Student: What surface does this 67-residue minibinder cover on the putative hemin import ATP-binding protein HrtA, from Bacillota?

The target sequence is MEICRLVNVKKSYESGEEVTPIEQVSLIINSGDFICIEGPSGIGKSTLLYIIGGLLDATSGDIYIDGKNINTMTDKELTDIRGDKIGFIFQDSNLIQALTIEENLLFVQSMSCKKKDYTQIKYYLTRLGLWERRNYLPSEISGGQRRRAMVACALIKDPLLILADEPTNDLDEHWAKEVLSLLSEAVDNGKSVVLVTHNTHWAEKAHLRFDLSQGVLYRKI

The starting binder is MTLEEIKKKYEEHVKINPNPDVILDFLEENPEVDIKDFFFYLYFIDGPDFSKKLSPEAVELIRNFIR

This is the structural model for those sequences.
């Protein structure tokens, strides 16, 4: 089942000179896909991920999420899809500093149409070694713990599509394996994962691997 | 109201409003803005700057949204 499709997607920036990190990208993301996009830092991997997630508008091309072209969606419809169906693990922390870890998960759940699910909060926080710290502020826990809290925030709404920007960055090998295990479990349950990384070790977990080079995706063998 | 319109209005509001309750003032001045859309904008698009601007009253608004 197709979850997301990109058709000739381009992204250009104009601020004095034109920069085109995404020149032409077509990609089909199906249920149960674990996709890895590799390439050097600063090449446009995060830009592509944000476009897939509807957080950044493409300059041209078409993007289909759950069978519907986002160009035909109202802003409300697109916001609801992002809130319900897309989980995003950002490279930089977006945890709300004034809220506890548990409150951050509740905040993400509240932006979805789904009912609050405290059992799932306990599940993910336990799996990520954060349950005993659930009442701590982000400033009171380590960078690796904040990373793991961000993973929980992305998964808690039970998304169809998980977009992960270097999700194991700042994690030791144990926690990197646990994060990847959670993503693999989602894939085994029919979800889709698109992982951006420059670490070839973790790229080996993916079913499909691509290089992003000069704004174009190249399938690896 | 679109997320682009929210972004434009909020950025202008922040520039001219030195009040620590800038989020509450914005919502009071713009009652047509959907609070779920505004929080989506703050969390996903405004990012780290969002959390730096939270007065205790703004935090309470967010906690009420969570309930």
């Amino acid at each position: 089942m197709e979850i997301c499709r990109l058709v000739n997607v381009k992204k250009s920036y104009e601020s004095g000179e034109e920069v085109t990190p995404i020149e032409q990208v077509s990609l089909i993301i199906n249920s149960g896909d674990f996709i890895c996009i590799e390439g050097p830092s600063g090449i446009g991997k995060s830009t592509l991920l944000y476009i897939i997630g509807g957080l950044l508008d493409a300059t041209s091309g078409d993007i289909y999420i759950d069978g519907k072209n986002i160009n035909t969606m109202t802003d409300k419809e697109l916001t609801d899809i992002r809130g319900d169906k897309i989980g995003f693990i950002f490279q930089d922390s977006n945890l709300i500093q004034a809220l506890t870890i548990e409150e951050n998960l509740l905040f993400v759940q509240s932006m979805s149409c789904k009912k609050k699910d405290y059992t799932q909060i306990k599940y993910y926080l336990t799996r990520l070694g954060l349950w005993e710290r659930r009442n701590y502020l982000p400033s009171e826990i380590s960078g690796g713990q904040r990373r793991r809290a961000m993973v929980a925030c992305a998964l808690i709404k039970d998304p169809l599509l998980i977009l992960a920007d270097e999700p194991t960055n700042d994690l030791d090998e144990h926690w990197a394996k646990e994060v990847l295990s959670l993503l693999s479990e989602a894939v085994d349950n029919g979800k889709s994962v698109v992982l951006v990384t420059h670490n070839t070790h973790w790229a080996e977990k993916a079913h499909l691997r691509f290089d992003l080079s000069q704004g174009v995706l190249y399938r690896k063998i | 109201m679109t997320l682009e319109e929210i972004k434009k209005k909020y950025e202008e509001h922040v520039k001219i409003n030195p009040n620590p309750d800038v989020i509450l003032d914005f919502l009071e001045e713009n009652p047509e803005v959907d609070i779920k859309d505004f929080f989506f904008y703050l969390y996903f698009i405004d990012g780290p700057d969002f959390s730096k601007k939270l007065s205790p009253e703004a935090v309470e608004l967010i906690r009420n949204f969570i309930r």

Tutor: It covers a largely hydrophobic patch around the target's Ile96, Leu99, Phe107 and Met111, bordered by charged residues such as Arg82 and Glu103. Binder helices 3 and 4 and the loop between them supply most contacts. All structures and binding outcomes here are computed, not measured.

Student: Taking that design as the baseline, is swapping the binder's Phe39 to Leu an upgrade?

Tutor: No, a predicted downgrade. Both side chains touch the target's Phe107 from helix 3, but leucine is smaller and lacks a ring, so it probably fits that aromatic neighbor less well. The binder's Ile62 also loses the target's Leu99.

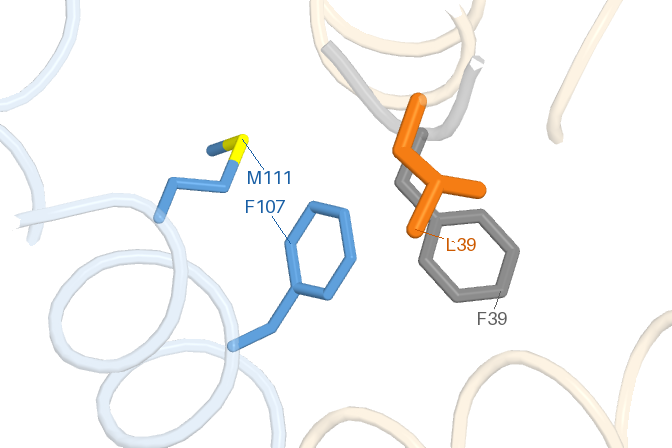
Phe39 to Leu beside the target's Phe107 and Met111, with the old side chain gray, the new one orange and target residues blue. The close-ups each come from a single predicted structure, whose polar contacts are dashed; a bond that most other predictions lack is treated as absent in the text.

Student: Does the mutant with Tyr43 to Phe and Arg67 to Tyr outperform the baseline?

Tutor: No, it is predicted to underperform. Phe43 keeps tyrosine's neighbors on the target, Asn94, Ile96, Phe107, Val108 and Met111, and adds a backbone hydrogen bond to Asn94. At the binder's C-terminus, Tyr67 touches the target's Leu106 but gives up a backbone hydrogen bond to Lys116. Either swap could be responsible.

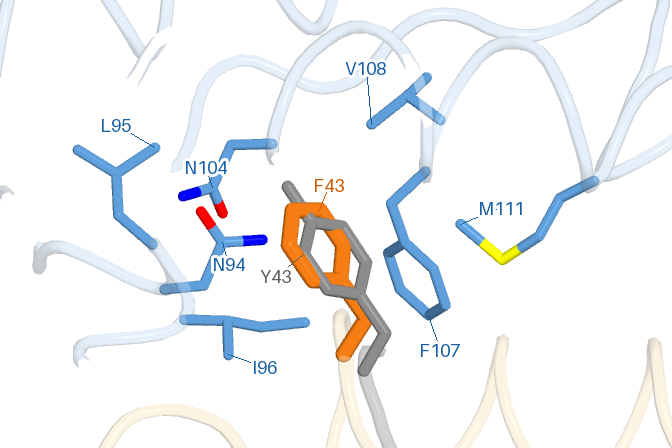
Tyr43 to Phe among target residues including Asn94, Ile96, Phe107 and Met111.

Student: Should Ser51 to Lys with Phe65 to Gln go into affinity maturation?

Tutor: No, the pair is predicted to undermine binding badly. In helix 4, Phe65 lies against the target's Phe107, Ser110 and Met111, whereas polar glutamine loses Met111, keeping Phe107 and making a backbone hydrogen bond to Ser110. In the loop, Lys51 leaves the target's Ile96 and only grazes Gln97. Lost hydrophobic cover is a plausible cause, though the swaps aren't separated.

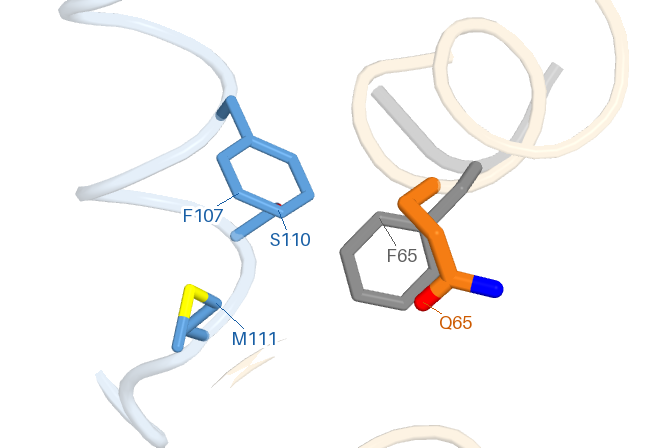
Phe65 to Gln against the target's Phe107, Ser110 and Met111.

Student: Does Phe44 to Tyr with Lys53 to Asn reduce binding?

Tutor: No, predicted binding increases, and this mutant becomes the baseline. In helix 3, Tyr44 retains the target's Leu55 and Phe90, adds Met111 and hydrogen-bonds to Lys157. A ring with a hydroxyl suits a greasy spot bordered by lysine. The binder's Ser51 also gains a hydrogen bond to the target's Gln97 backbone. Loop position 53 has no lasting contact either way, so tyrosine is the likelier contributor, but that is an inference.

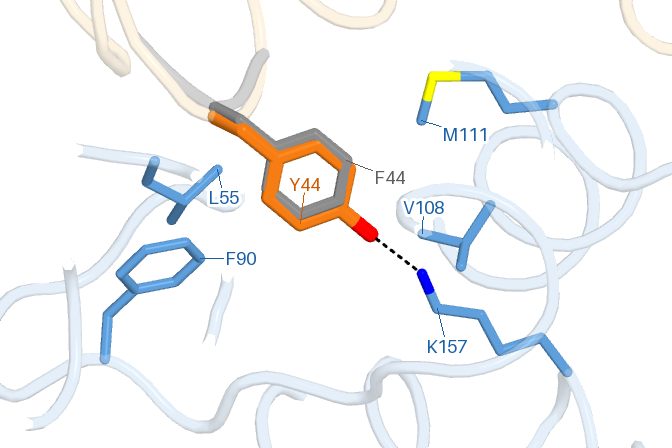
Phe44 to Tyr near the target's Leu55, Phe90, Met111 and Lys157.

Student: Should I expect Met1 to Phe with Phe65 to Trp to boost binding?

Tutor: No, expect little change. Trp65 covers the same target residues as phenylalanine, so a larger ring seems to fit. Met1 only brushes the target's Asp75, while Phe1 makes a backbone hydrogen bond to it. New hydrophobic contacts appear elsewhere, but the binder's Tyr44 and Ser51 lose their hydrogen bonds, perhaps canceling any benefit.

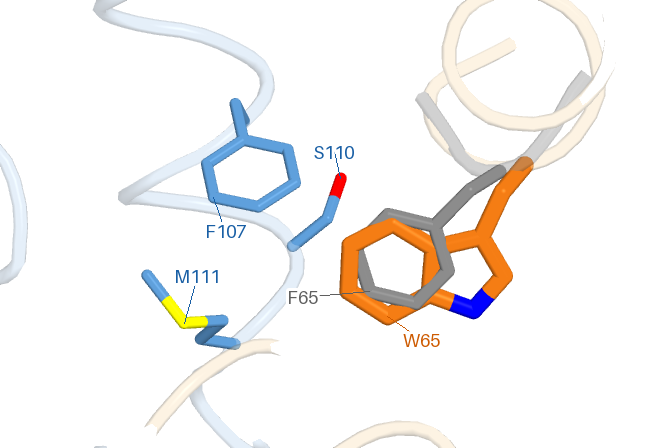
Phe65 to Trp beside the target's Phe107, Ser110 and Met111.

Student: Is Thr2 to Lys with Ser51 to Tyr a gain-of-affinity combination?

Tutor: No, predicted affinity is essentially unchanged. Near the binder's N-terminus, Lys2 trades contact with the target's Asp75 for a hydrogen bond to Asn71. Tyr51 spreads across the target's Asn94, Leu95 and Ile96, bonding to the backbone of Asn94 instead of Gln97. Tyr44 loses its bond to the target's Lys157, so these may be roughly even trades.

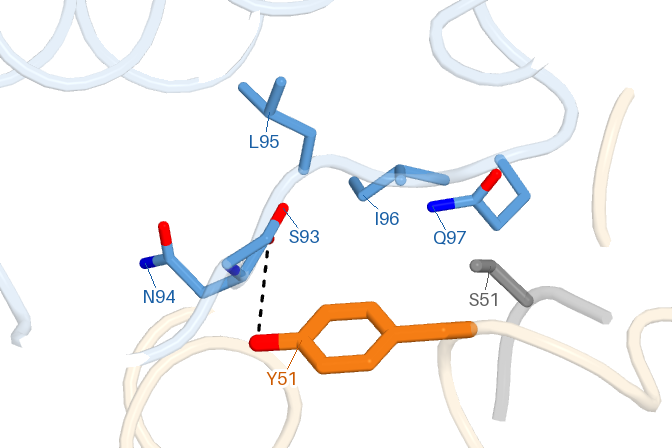
Ser51 to Tyr along the target's loop from Ser93 to Gln97.

Student: Is Thr2 to Ser an upgrade?

Tutor: No, more of a sidegrade in the predictions. Serine touches the target's Asp75 just as threonine does, so the missing methyl group seems to matter little.

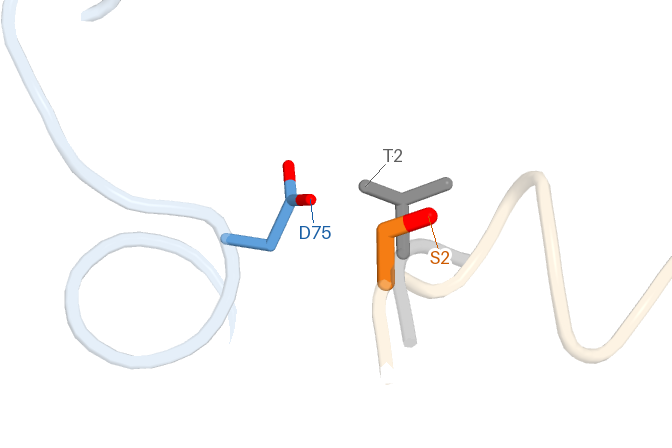
Thr2 to Ser next to the target's Asp75.

Student: Is it correct to say that the Tyr44 to Arg mutant outperforms the baseline?

Tutor: Incorrect; it is predicted to fall far short. Arginine holds none of tyrosine's contacts with the target's Leu55, Phe90, Met111 or Lys157, and the binder's Tyr43 loses the target's Ile96. A flexible, positive side chain is probably a poor match for a hydrophobic site beside a lysine.

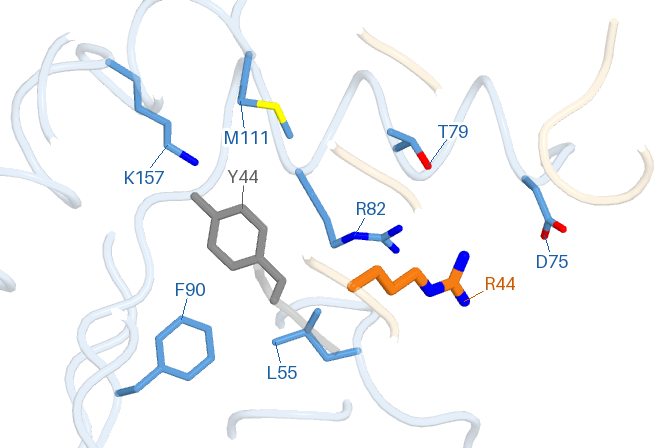
Tyr44 to Arg amid target residues including Leu55, Phe90, Met111 and Lys157.

Student: Should Ile62 to Leu go into affinity maturation?

Tutor: That's optional, since predicted binding seems unaffected. In helix 4, isoleucine touches the target's Leu99 and Phe107, while leucine keeps only Phe107. A similarly sized hydrophobic side chain apparently suffices.

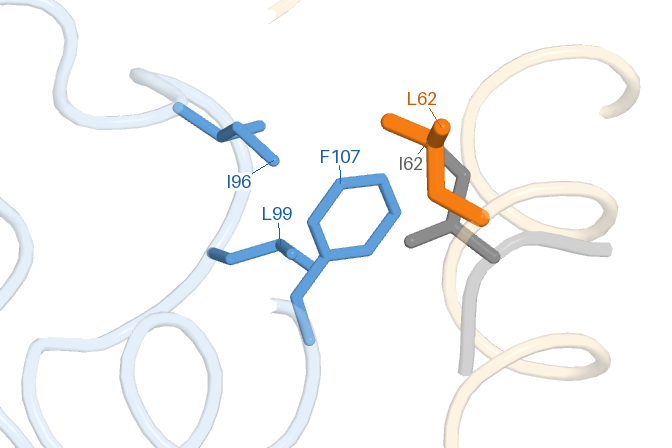
Ile62 to Leu near the target's Ile96, Leu99 and Phe107.

Student: Does Ser51 to Lys alone reduce binding?

Tutor: No, binding is predicted to hold. Lysine lies along the target's Asn94, Leu95 and Ile96, and a backbone-to-backbone hydrogen bond with Gln97 replaces serine's bond. That points toward Gln65 as the trouble in the earlier pair, although the baseline has since changed and lysine sits differently here.

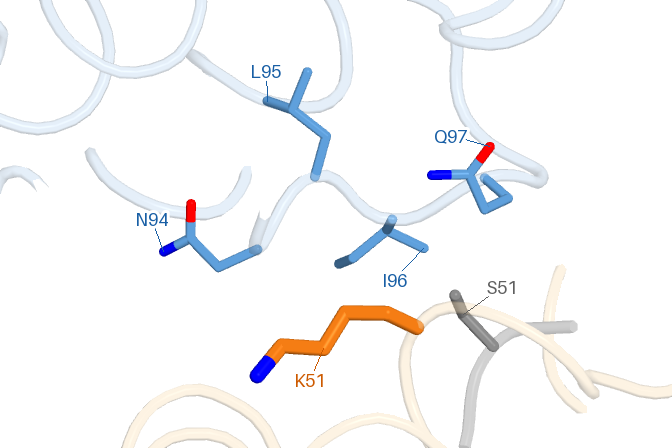
Ser51 to Lys beside the target's Asn94, Leu95, Ile96 and Gln97.

Student: Should I expect Thr2 to Val to boost binding?

Tutor: No, expect much the same binding. Valine has threonine's shape without the hydroxyl and still touches the target's Asp75, which suggests the hydroxyl is dispensable too.

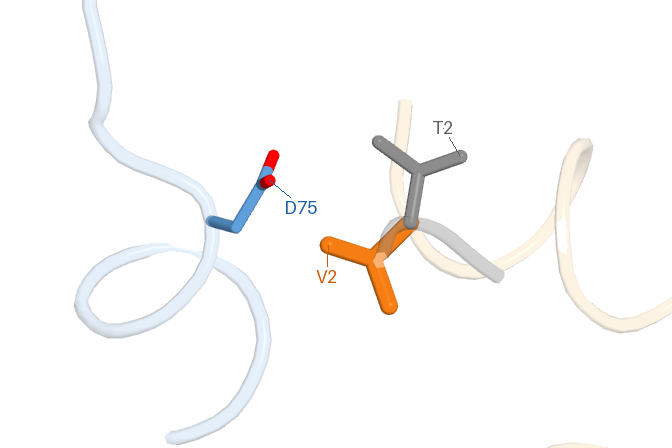
Thr2 to Val next to the target's Asp75.

Student: Does Thr2 to Ser with Val22 to Ile bring a gain in affinity?

Tutor: No, computed affinity stays about level. Ser2 now meets the target's Asp75 through a backbone hydrogen bond. Position 22, in binder helix 2, has no persistent target contact with either residue, so a conservative swap there plausibly matters little.

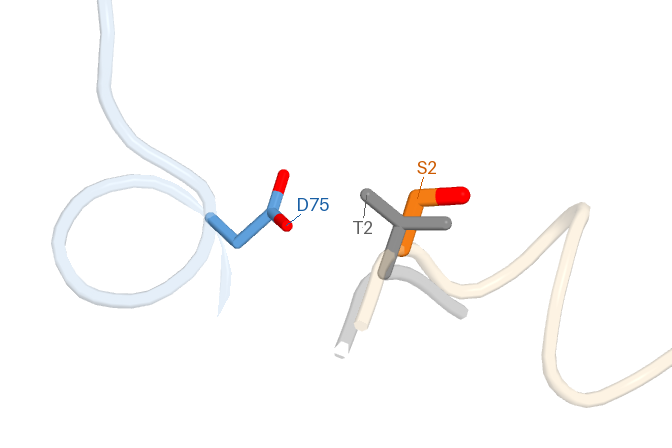
Thr2 to Ser with the target's Asp75.

Student: Is Leu3 to Phe an upgrade?

Tutor: No, it is modeled as a sidegrade. From helix 1, the ring keeps leucine's contact with the target's Arg82 and adds Thr79. The binder's Lys36 also comes near the target's Lys76, and those like charges might offset the added contact.

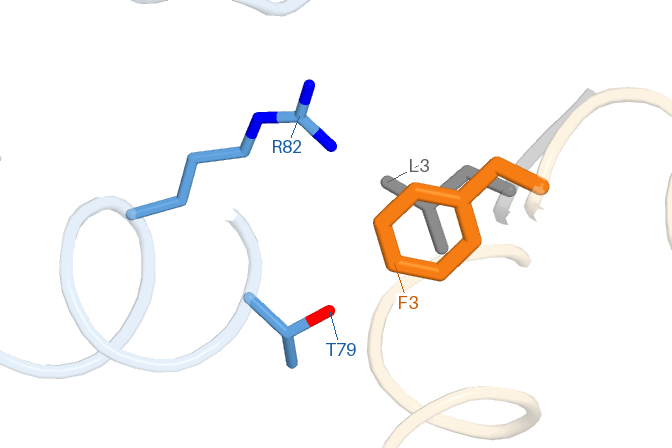
Leu3 to Phe beside the target's Thr79 and Arg82.

Student: Does the Phe50 to Trp mutant outperform the baseline?

Tutor: Yes, it is predicted to outperform it, and becomes the new baseline, with Tyr44 and Asn53 carried along. Both rings rest against the target's Ile96 from the loop after helix 3, so the contacts alone don't explain the gain. The larger indole may cover that hydrophobic side chain more fully.

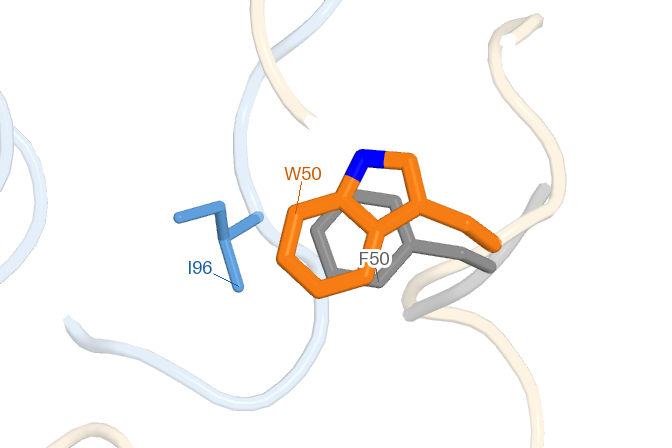
Phe50 to Trp against the target's Ile96.

Student: With Trp50 in place, should Ser51 to Lys go into affinity maturation?

Tutor: No, here it is predicted to undermine binding. Lysine again touches the target's Asn94 and Ile96 and pairs backbones with Gln97, but misses Leu95. The binder's Arg63 also nestles less closely against the target's Glu103, though that happens in neutral mutants too. Since lysine is tolerated beside Phe50, its effect seems to depend on its neighbor, perhaps through crowding.

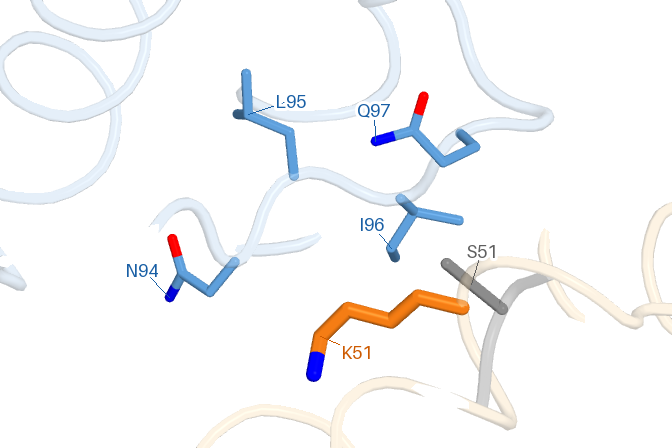
Ser51 to Lys near the target's Asn94, Leu95, Ile96 and Gln97.

Student: Does Arg63 to Gln with Ile66 to Leu reduce binding?

Tutor: Yes, it reduces predicted binding. In helix 4, Arg63 forms a salt bridge with the target's Glu103, hydrogen-bonds to the Ala98 backbone and leans on Leu99. Shorter, uncharged glutamine manages only a hydrogen bond to Glu103. Leu66 preserves isoleucine's contacts with the target's Glu103, Leu106, Phe107 and Lys116. Losing arginine is therefore the likelier cause, though neither swap appears alone.

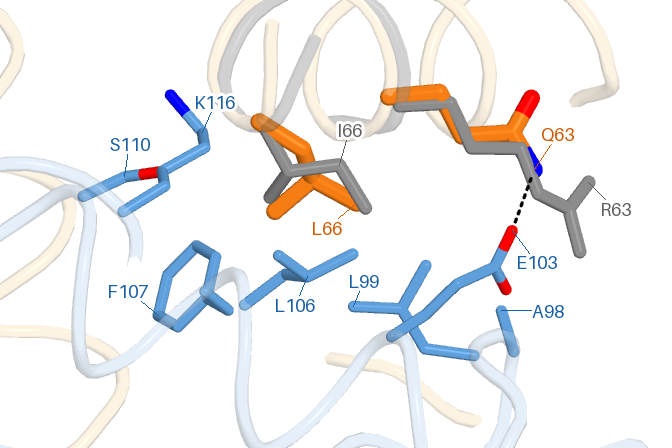
Arg63 to Gln and Ile66 to Leu, with target residues including Ala98, Glu103, Leu106 and Phe107.

Student: Should I expect Asp34 to Glu to boost binding?

Tutor: No, expect no real change. This binder loop position stays clear of the target with either residue, and the swap preserves the negative charge.

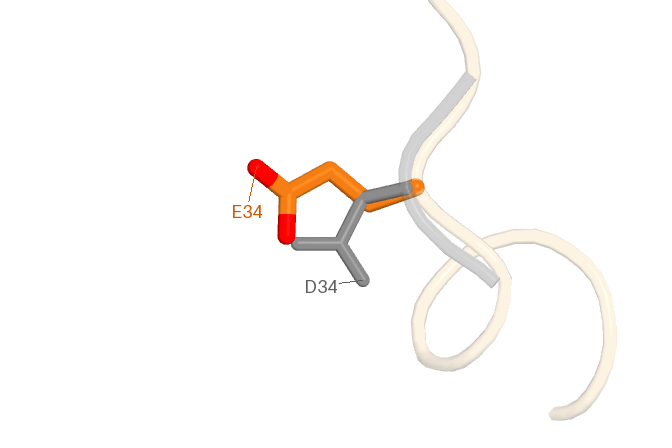
Asp34 to Glu, with no target residue close enough to be drawn.

Student: Is Phe40 to Ile with Asp46 to Ala a gain-of-affinity combination?

Tutor: No, predicted affinity is about unchanged. In helix 3, Phe40 touches the target's Arg82 and Gly83, while isoleucine touches Thr79, Arg82 and Met111, so a ring seems unnecessary there. Loop position 46 makes no stable contact either way. The binder's Lys36 gains a salt bridge with the target's Asp80, while Arg63 loses its bond to the target's Ala98, possibly balancing out.

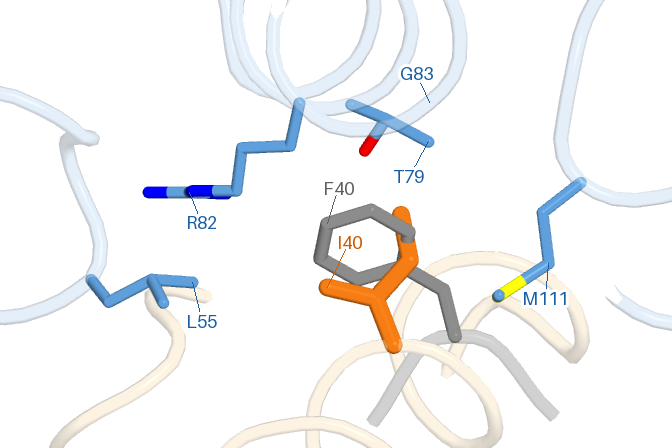
Phe40 to Ile among target residues including Thr79, Arg82, Gly83 and Met111.

Student: Which design comes out best overall?

Tutor: The one carrying Phe44 to Tyr, Lys53 to Asn and Phe50 to Trp. It is predicted to bind far better than the starting design, and its interface is modeled with confidence.

Its sequence is MTLEEIKKKYEEHVKINPNPDVILDFLEENPEVDIKDFFFYLYYIDGPDWSKNLSPEAVELIRNFIR

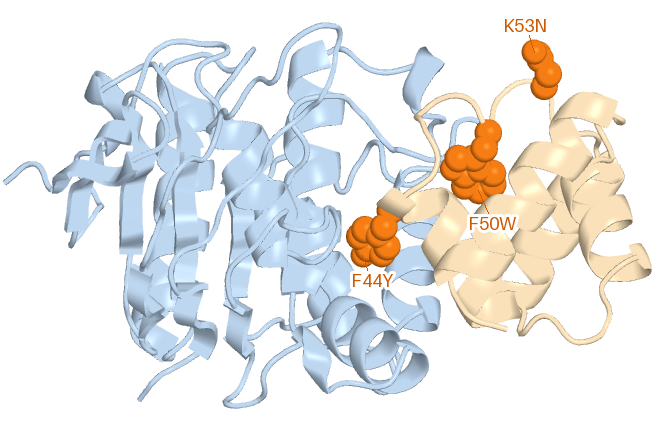
The whole final complex, with the target pale blue, the binder pale orange and side chains that differ from the start as orange spheres.

Student: So what does this target want from a binder?

Tutor: The predictions favor aromatic cover for its hydrophobic patch. The binder's Phe39, Tyr43 and Phe65 gather around the target's Phe107 and Met111, and tryptophan also seems acceptable at 65. Binder position 50 does best with tryptophan against the target's Ile96. Position 44 appears to suit tyrosine, which meets the target's Phe90 and reaches Lys157. Aliphatic side chains serve at binder positions 62 and 66, and Arg63 supplies a charge partner for the target's Glu103. Binder positions 2, 3, 34 and 40 tolerate the swaps tried.

The predictions argue against arginine at binder position 44, leucine at 39 and lysine at 51 beside Trp50. With less certainty, because the swaps come in pairs, they also discourage glutamine at 63 or 65, and Phe43 together with Tyr67.